The binder covered a surface of 1567_t:CDS:1, a protein from Ambispora gerdemannii, made up of an exposed strand edge, a neighbouring helix, and a second strand leading into a cysteine-rich loop. The complexes were modelled and the binding outcomes predicted from them, with nothing measured.

Target sequence, possibly a single domain: MSSHEVTASGNICCRCKEISSSLYIDCIVTHSFMVVGMRFRGDHKFKKSDTITLELEPSNTYDKNAIKVMIDGIHKAYVTKNENVSIGDLMKKYSNYRITAHEKKNYNQSASLNLEYPWIVCERCCDTLQASRDYDYTY

Starting minibinder, 94 residues: MSESEREARLTLKVEVEGPNGSPFEIEFSPTSDNPNLVLRAAMRIMASKSKDPKEIKKDLREAAEKAKSPEELVEALRKIAEKYFKKSEVTFTN

The two are predicted to dock like this:
């Protein structure tokens, strides 16, 4: 695209060169995952207003793929062992992810949280683009 | 009410294979102020994520041709998702 060219549909994905035929469609991708260990760390109940971050813990002697769930710098839970590799890979691939919670997703000894990131779908072709640099999500 | 015109949304929740071969639940939520674009994006996502892309595309095309309303298309998409994915949930807000 030249420096002063303005298109009706904005930036177009790799194969859609015609402005009138190419459409951006915003998509939110959400990965739900389970967290555990709150009972040992203040028995936190997650809520929508929590500001939740994930922190890799490669120094963990029991699991070098461990991921800490943090609120205001305080360790509240761990991502389950079954999911920490997958979630870790998403954390590395999508730097603009968010973690969200819902009050109804707290269970007896676990909770379900969401990792969310934006994704852009081109209506005309199979390839999709996230707003930054991501491509069609195969996992 | 003030946000309704900006938020046609389809939520497609499916089970996909994770990096370990383990099942991994993922949800796609295309949104647009144009509900037809949301529905077409959902159909493209379903086709791209199916193990049977040629077969699902035939069913999707037929559903698009037969549906007389967005609601009718959503119901058809729900049935197609049940056919091609182990676990699925489709919801539509317009």
């Amino acid at each position: 695209m030249s420096s002063h060219e303005v298109t009706a549909s904005g930036n177009i994905c790799c194969r859609c060169k015609e402005i009138s035929s190419s459409l951006y469609i915003d998509c939110i991708v959400t990965h739900s995952f389970m967290v555990v260990g709150m009972r040992f760390r203040g028995d936190h109940k997650f809520k929508k207003s929590d500001t939740i971050t994930l922190e890799l813990e490669p120094s963990n002697t029991y699991d070098k793929n461990a991921i800490k769930v943090m609120i205001d710098g305080i360790h509240k839970a761990y991502v389950t062992k079954n999911e920490n590799v997958s979630i870790g890979d998403l954390m590395k691939k999508y730097s603009n992810y968010r973690i969200t919670a819902h009050e109804k997703k707290n269970y007896n000894q676990s909770a379900s949280l969401n990792l969310e990131y934006p994704w852009i779908v081109c209506e005309r072709c199979c390839d999709t683009l996230q707003a930054s640099r991501d491509y069609d999500y195969t996992y | 009410m003030s946000e309704s015109e900006r938020e046609a949304r389809l939520t497609l929740k499916v089970e996909v294979e994770g990096p370990n071969g383990s099942p991994f639940e993922i949800e796609f939520s295309p949104t647009s102020d144009n509900p037809n674009l949301v529905l077409r994006a959902a159909m493209r996502i379903m086709a791209s994520k199916s193990k049977d892309p040629k077969e699902i595309k035939k069913d999707l095309r037929e559903a698009a041709e037969k549906a007389k309303s967005p609601e009718e298309l959503v119901e058809a998409l729900r049935k197609i998702a049940e056919k091609y994915f182990k676990k699925s949930e489709v919801t539509f807000t317009n």

The binder's second strand paired with the target's edge strand, its Glu27, Ser29 and Thr31 forming backbone hydrogen bonds with target Thr30, Ile28 and Asp26. Binder Phe24, Ile26 and Phe28 packed alongside, while the binder's first helix lay over target Ile25, Trp119, Val121 and Glu123.

## Trial 1: positions 24 and 45

Mutating binder Phe24 to Tyr and Ile45 to Val was predicted to be severely damaging. Phe24 had rested against target His31, Ser86, Leu90 and Tyr139, and Ile45 against target Trp119 and Val121. The variant could not be placed reliably, so a buried hydroxyl or lost hydrophobic packing remained only possible causes.

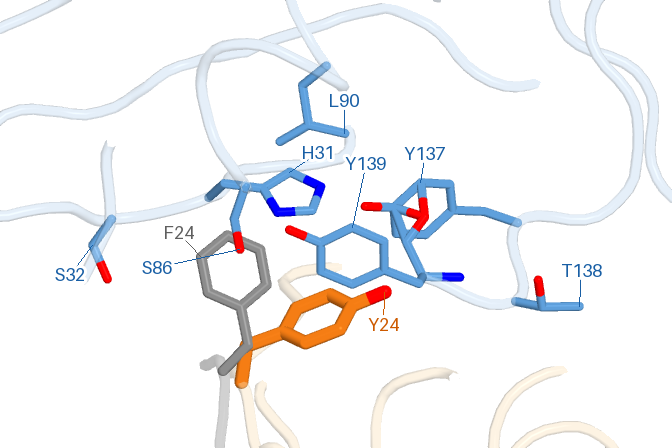
Phe24 to Tyr, overlaid on the earlier pose near target His31, Ser86 and Leu90, with the old side chain gray, the new orange and target residues blue. Throughout, dashed lines are the polar contacts of just the one model drawn; some don't hold up in repeat predictions, and the text doesn't count them.

## Trial 2: positions 26 and 28

With Ile26 to Val and Phe28 to Asn, the modelled interaction became far weaker than the starting design's. Ile26 had touched target His31, and Phe28 had covered target Cys27, Val29 and Trp119. No dependable pose emerged. A small amide probably suited that hydrophobic patch poorly, though neither mutation was tested alone.

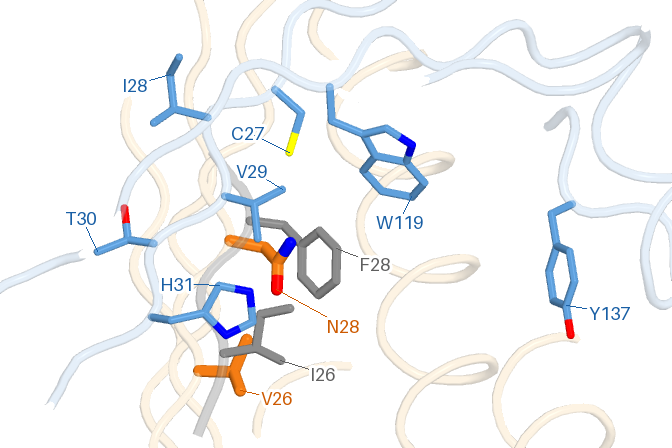
Ile26 to Val and Phe28 to Asn beside target Cys27, Val29, His31 and Trp119.

## Trial 3: positions 41 and 44

Ala41 to Val with Arg44 to Lys was predicted to be advantageous, giving the best design so far. Valine kept alanine's contacts with target Ile25 and Val121, perhaps filling the space better. Arginine had hydrogen-bonded to the backbone of target Glu123; lysine bonded to that of Cys126 and touched Asp127. The binder shifted, bringing its Ser32 against target Ile25 and its Leu37 against target Glu123.

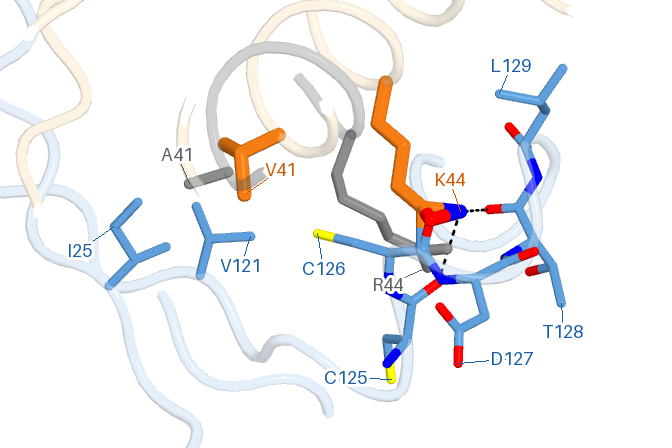
Ala41 to Val and Arg44 to Lys near target Ile25, Val121, Cys126 and Asp127.

## Trial 4: positions 37 and 57

Leu37 to Met and Lys57 to Leu were predicted to be tolerated, but brought no gain and were not kept. Methionine, similarly hydrophobic, preserved leucine's contacts with target Ile25 and Glu123. Lys57 had only grazed target Leu129, so there was probably little to lose there.

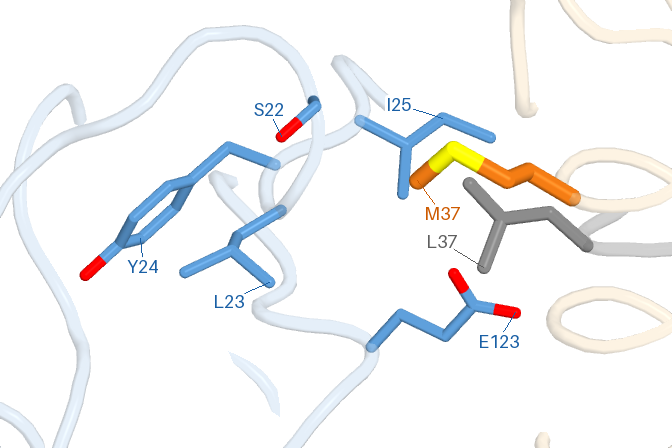
Leu37 to Met beside target Ile25 and Glu123.

## Trial 5: positions 24 and 26

The modelled interface deteriorated sharply with Phe24 to Tyr and Ile26 to His.

Both original residues had packed against target His31, and the variant had no reliable placement. Added polarity may have been costly there, although tyrosine was again not isolated.

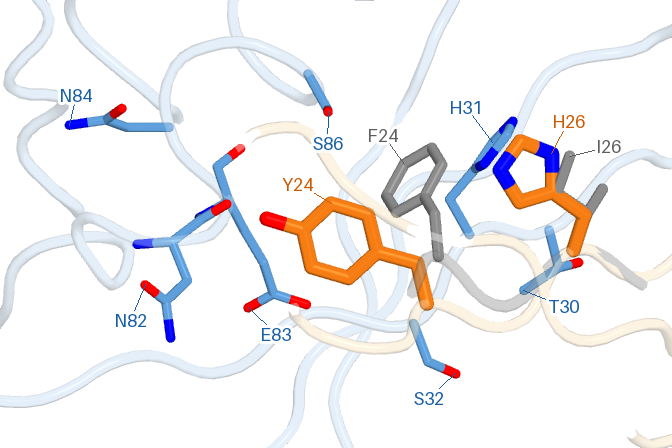
Phe24 to Tyr and Ile26 to His, overlaid on the earlier pose near target His31 and Ser86.

## Trial 6: positions 26 and 27

A variant carrying Ile26 to Phe and Glu27 to Leu was predicted to bind much more weakly. Its position on the target was uncertain. Leucine could in principle retain the backbone bond to target Thr30, so crowding of target His31 by the new ring was one plausible cause.

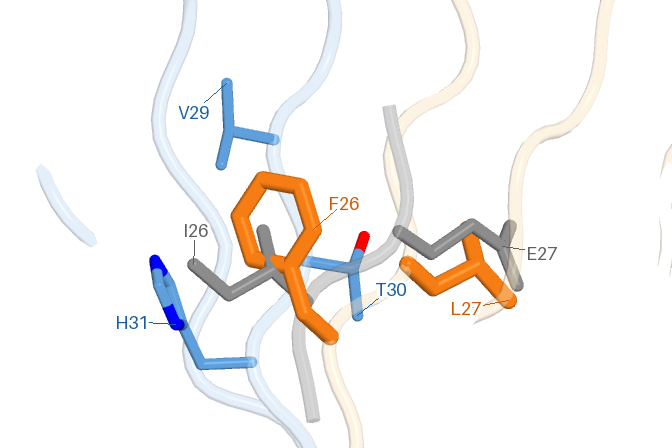
Ile26 to Phe and Glu27 to Leu beside target Val29, Thr30 and His31.

## Trial 7: positions 26 and 40

Ile26 to Ala with Arg40 to Tyr made the modelled interaction far weaker. No trustworthy pose resulted. Alanine offered less surface to target His31, and tyrosine could not reproduce arginine's salt bridges with target Glu123 and Asp127; either loss might have mattered.

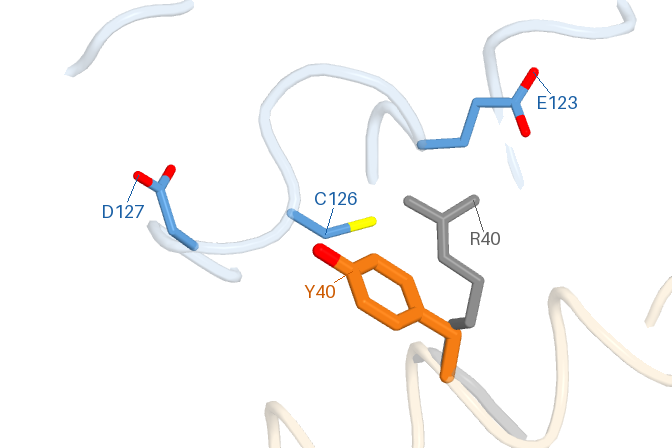
Arg40 to Tyr near target Glu123, Cys126 and Asp127.

## Trial 8: positions 19 and 30

With Pro19 to Arg and Pro30 to Ile, the modelled interface improved, and both were carried forward. Pro19, in a loop, had touched target Ser86; arginine reached target Val85 and formed a salt bridge with Asp89. Ile30 only brushed the target strand, where proline had packed against Cys27, and binder Arg40 lost its bridge to target Glu123. The new charge pair may have helped, as may removing a proline from a strand.

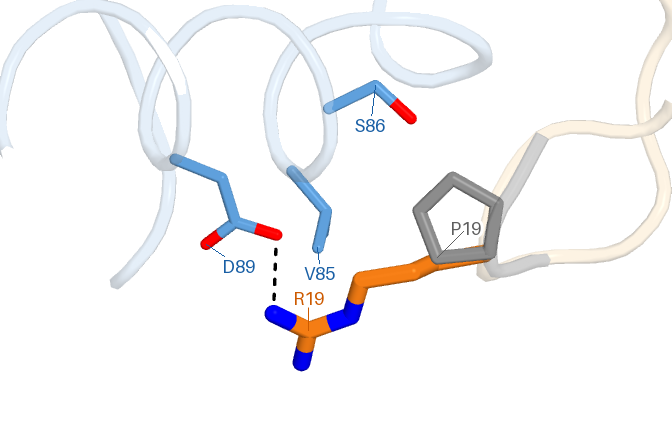
Pro19 to Arg beside target Val85, Ser86 and Asp89.

## Trial 9: positions 22 and 27

Ser22 to Asp and Glu27 to Ser were predicted to be highly damaging together. Position 22 still grazed target Asn82, and position 27 kept its backbone bond to target Thr30, so the contacts did not explain the result.

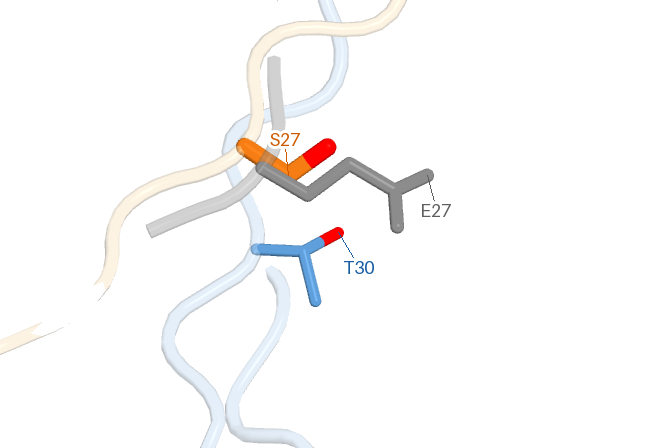
Glu27 to Ser opposite target Thr30.

## Trial 10: positions 29 and 41

Ser29 to Ile with Val41 to Tyr weakened the modelled interaction. Valine had packed against target Val121 and Cys126, whereas tyrosine lay on Leu23, Ile25 and Glu123. The binder shifted, position 29 switched its backbone bond from target Ile28 to Asp26, and binder Arg19 lost its salt bridge. The bulky ring may have forced this movement.

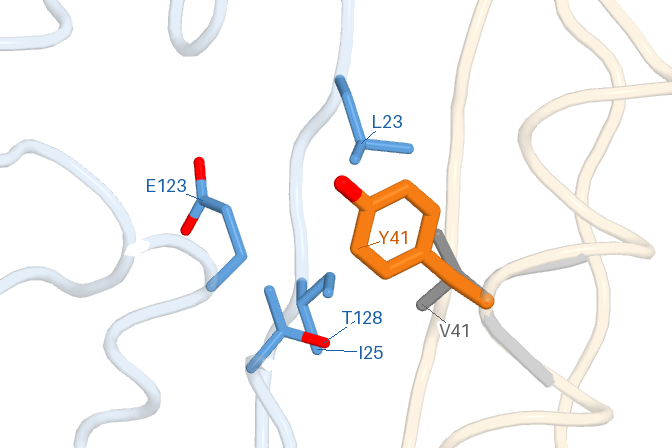
Val41 to Tyr near target Leu23, Ile25 and Glu123, with the old binder overlaid on the new pose.

## Trial 11: positions 19 and 29

After Arg19 to Tyr and Ser29 to Thr, the design was predicted to bind more weakly. In a shifted pose, tyrosine touched target Val85 and made a backbone hydrogen bond with Ser86, but the bridge to Asp89 was gone. Threonine kept the pairing with target Ile28, making the lost charge the likelier cause.

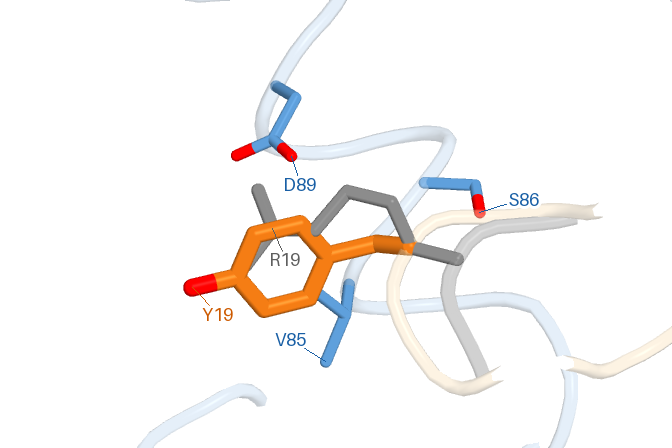
Arg19 to Tyr beside target Val85, Ser86 and Asp89.

## Trial 12: positions 25 and 41

Glu25 to Arg with Val41 to Pro was predicted to be very damaging, and left no credible pose. Glu25 had only skimmed target Thr30, His31 and Ser32. Proline, lacking a backbone amide hydrogen, may have disrupted the binder helix facing target Val121 and Cys126.

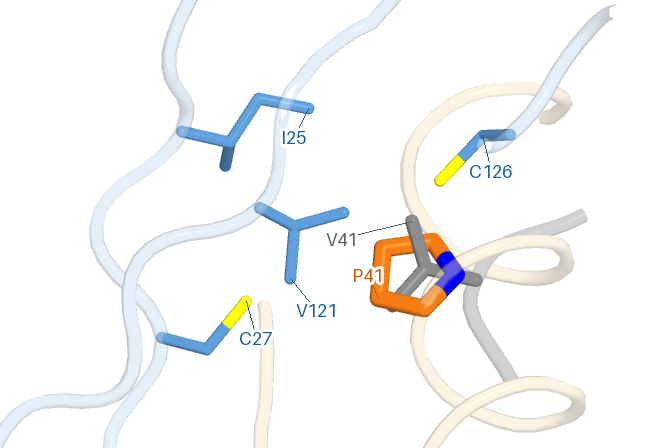
Val41 to Pro near target Ile25, Val121 and Cys126.

## Trial 13: positions 19 and 44

With Arg19 to Phe and Lys44 to Leu, the modelled interface deteriorated greatly. The salt bridges to target Asp89 and Asp127 vanished, the binder shifted, and both replacements made only glancing contact. Hydrophobic side chains apparently could not substitute at these acidic sites.

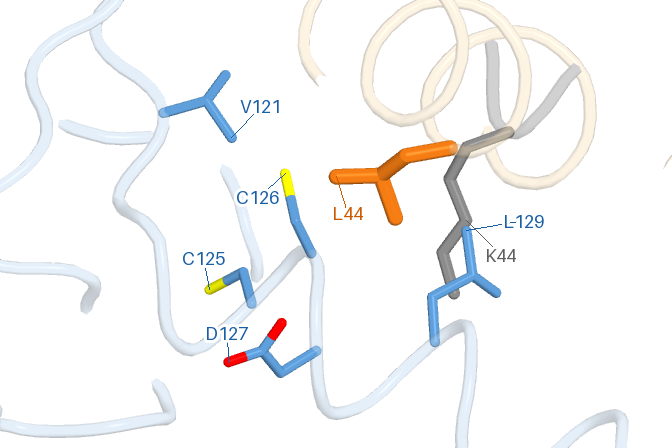
Lys44 to Leu near target Val121, Cys125, Cys126 and Asp127.

## Trial 14: positions 24 and 41

Phe24 to Leu and Val41 to Ile left the modelled interaction much weaker. Phenylalanine had spanned target His31, Ser86, Ile87 and Leu90; leucine retained only His31. The binder adopted a different pose, with its Ile41 on target Leu23 and Ile25, suggesting that shape mattered beyond hydrophobicity.

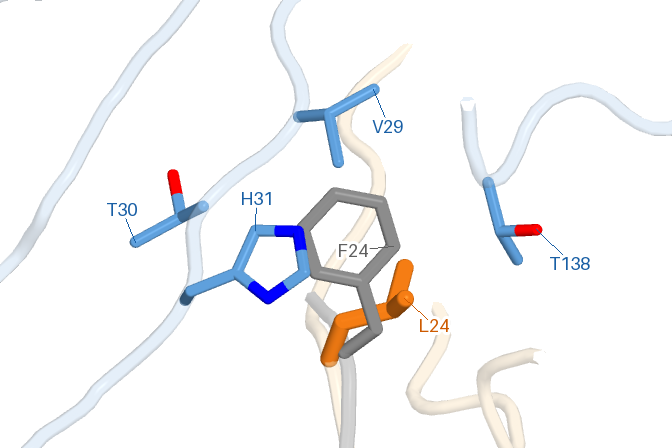
Phe24 to Leu near target Val29 and His31, with the old binder overlaid on the new pose.

## Trial 15: positions 25 and 29

The variant with Glu25 to Asn and Ser29 to Gln was predicted to bind more tightly and became the best design so far. Position 25 went from marginal contact to a backbone hydrogen bond with target His31, while position 29 stayed paired with target Ile28. Binder Lys44 also gained a bond to the backbone of target Cys125. These bonds may explain the gain, which could not be assigned to either mutation.

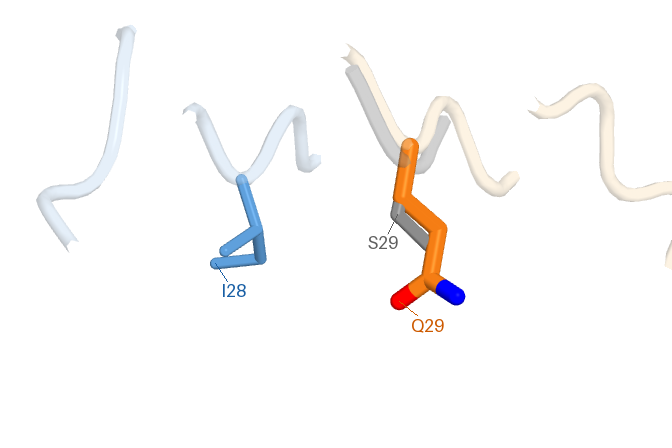
Ser29 to Gln opposite target Ile28.

## Trial 16: positions 22 and 29

Ser22 to Gln with Gln29 to His was predicted to be strongly damaging. Gln22 still touched target Asn82 but lacked the hydrogen bond that serine by then made to its backbone. Histidine kept the pairing with target Ile28 and added packing, so the lost bond was a possible cause.

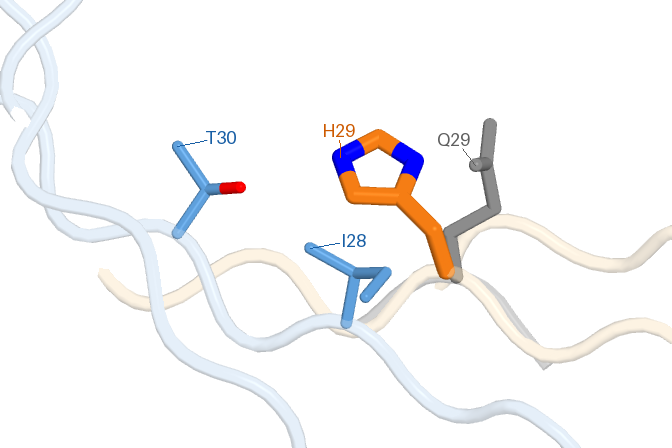
Gln29 to His beside target Ile28 and Thr30.

## The final design

The design from trial 15 was best overall and was predicted to bind far more tightly than the start, with a confidently modelled interface. It carried Pro19 to Arg, Glu25 to Asn, Ser29 to Gln, Pro30 to Ile, Ala41 to Val and Arg44 to Lys.

Final sequence: MSESEREARLTLKVEVEGRNGSPFNIEFQITSDNPNLVLRVAMKIMASKSKDPKEIKKDLREAAEKAKSPEELVEALRKIAEKYFKKSEVTFTN

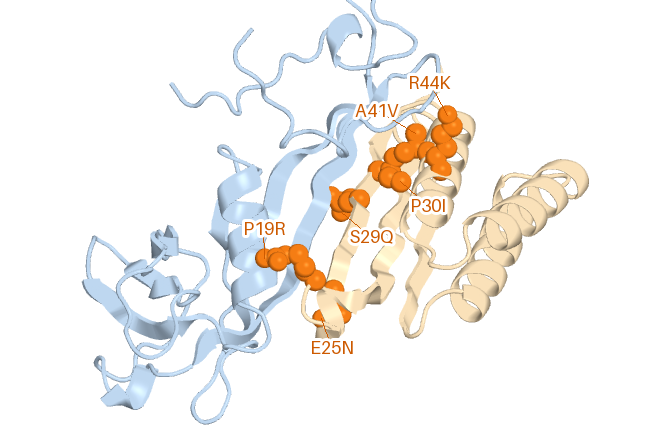
The final complex, with the target pale blue, the binder pale orange and side chains differing from the start as orange spheres.

## What the target wanted

The predictions favored a binder strand paired through positions 27, 29 and 31 with target Thr30, Ile28 and Asp26, extended by binder Asn25 to target His31. Beside it they favored hydrophobic side chains: binder Phe24 and Ile26 around target His31, binder Phe28 and Ile45 on target Trp119, and a compact valine at 41 against target Val121 and Cys126. Position 37 accepted leucine or methionine. At the flanks, they favored positive charges at 19 and 44, facing target Asp89 and Asp127, and serine at 22 beside target Asn82.

Because mutations came in pairs, individual blame remained uncertain. Still, the predictions argued against replacing Phe24, Ile26, Phe28 or Ser22, removing the flanking charges, or putting proline or anything larger than valine at 41. Both variants replacing Glu27 also fared badly, although its contact was through the backbone.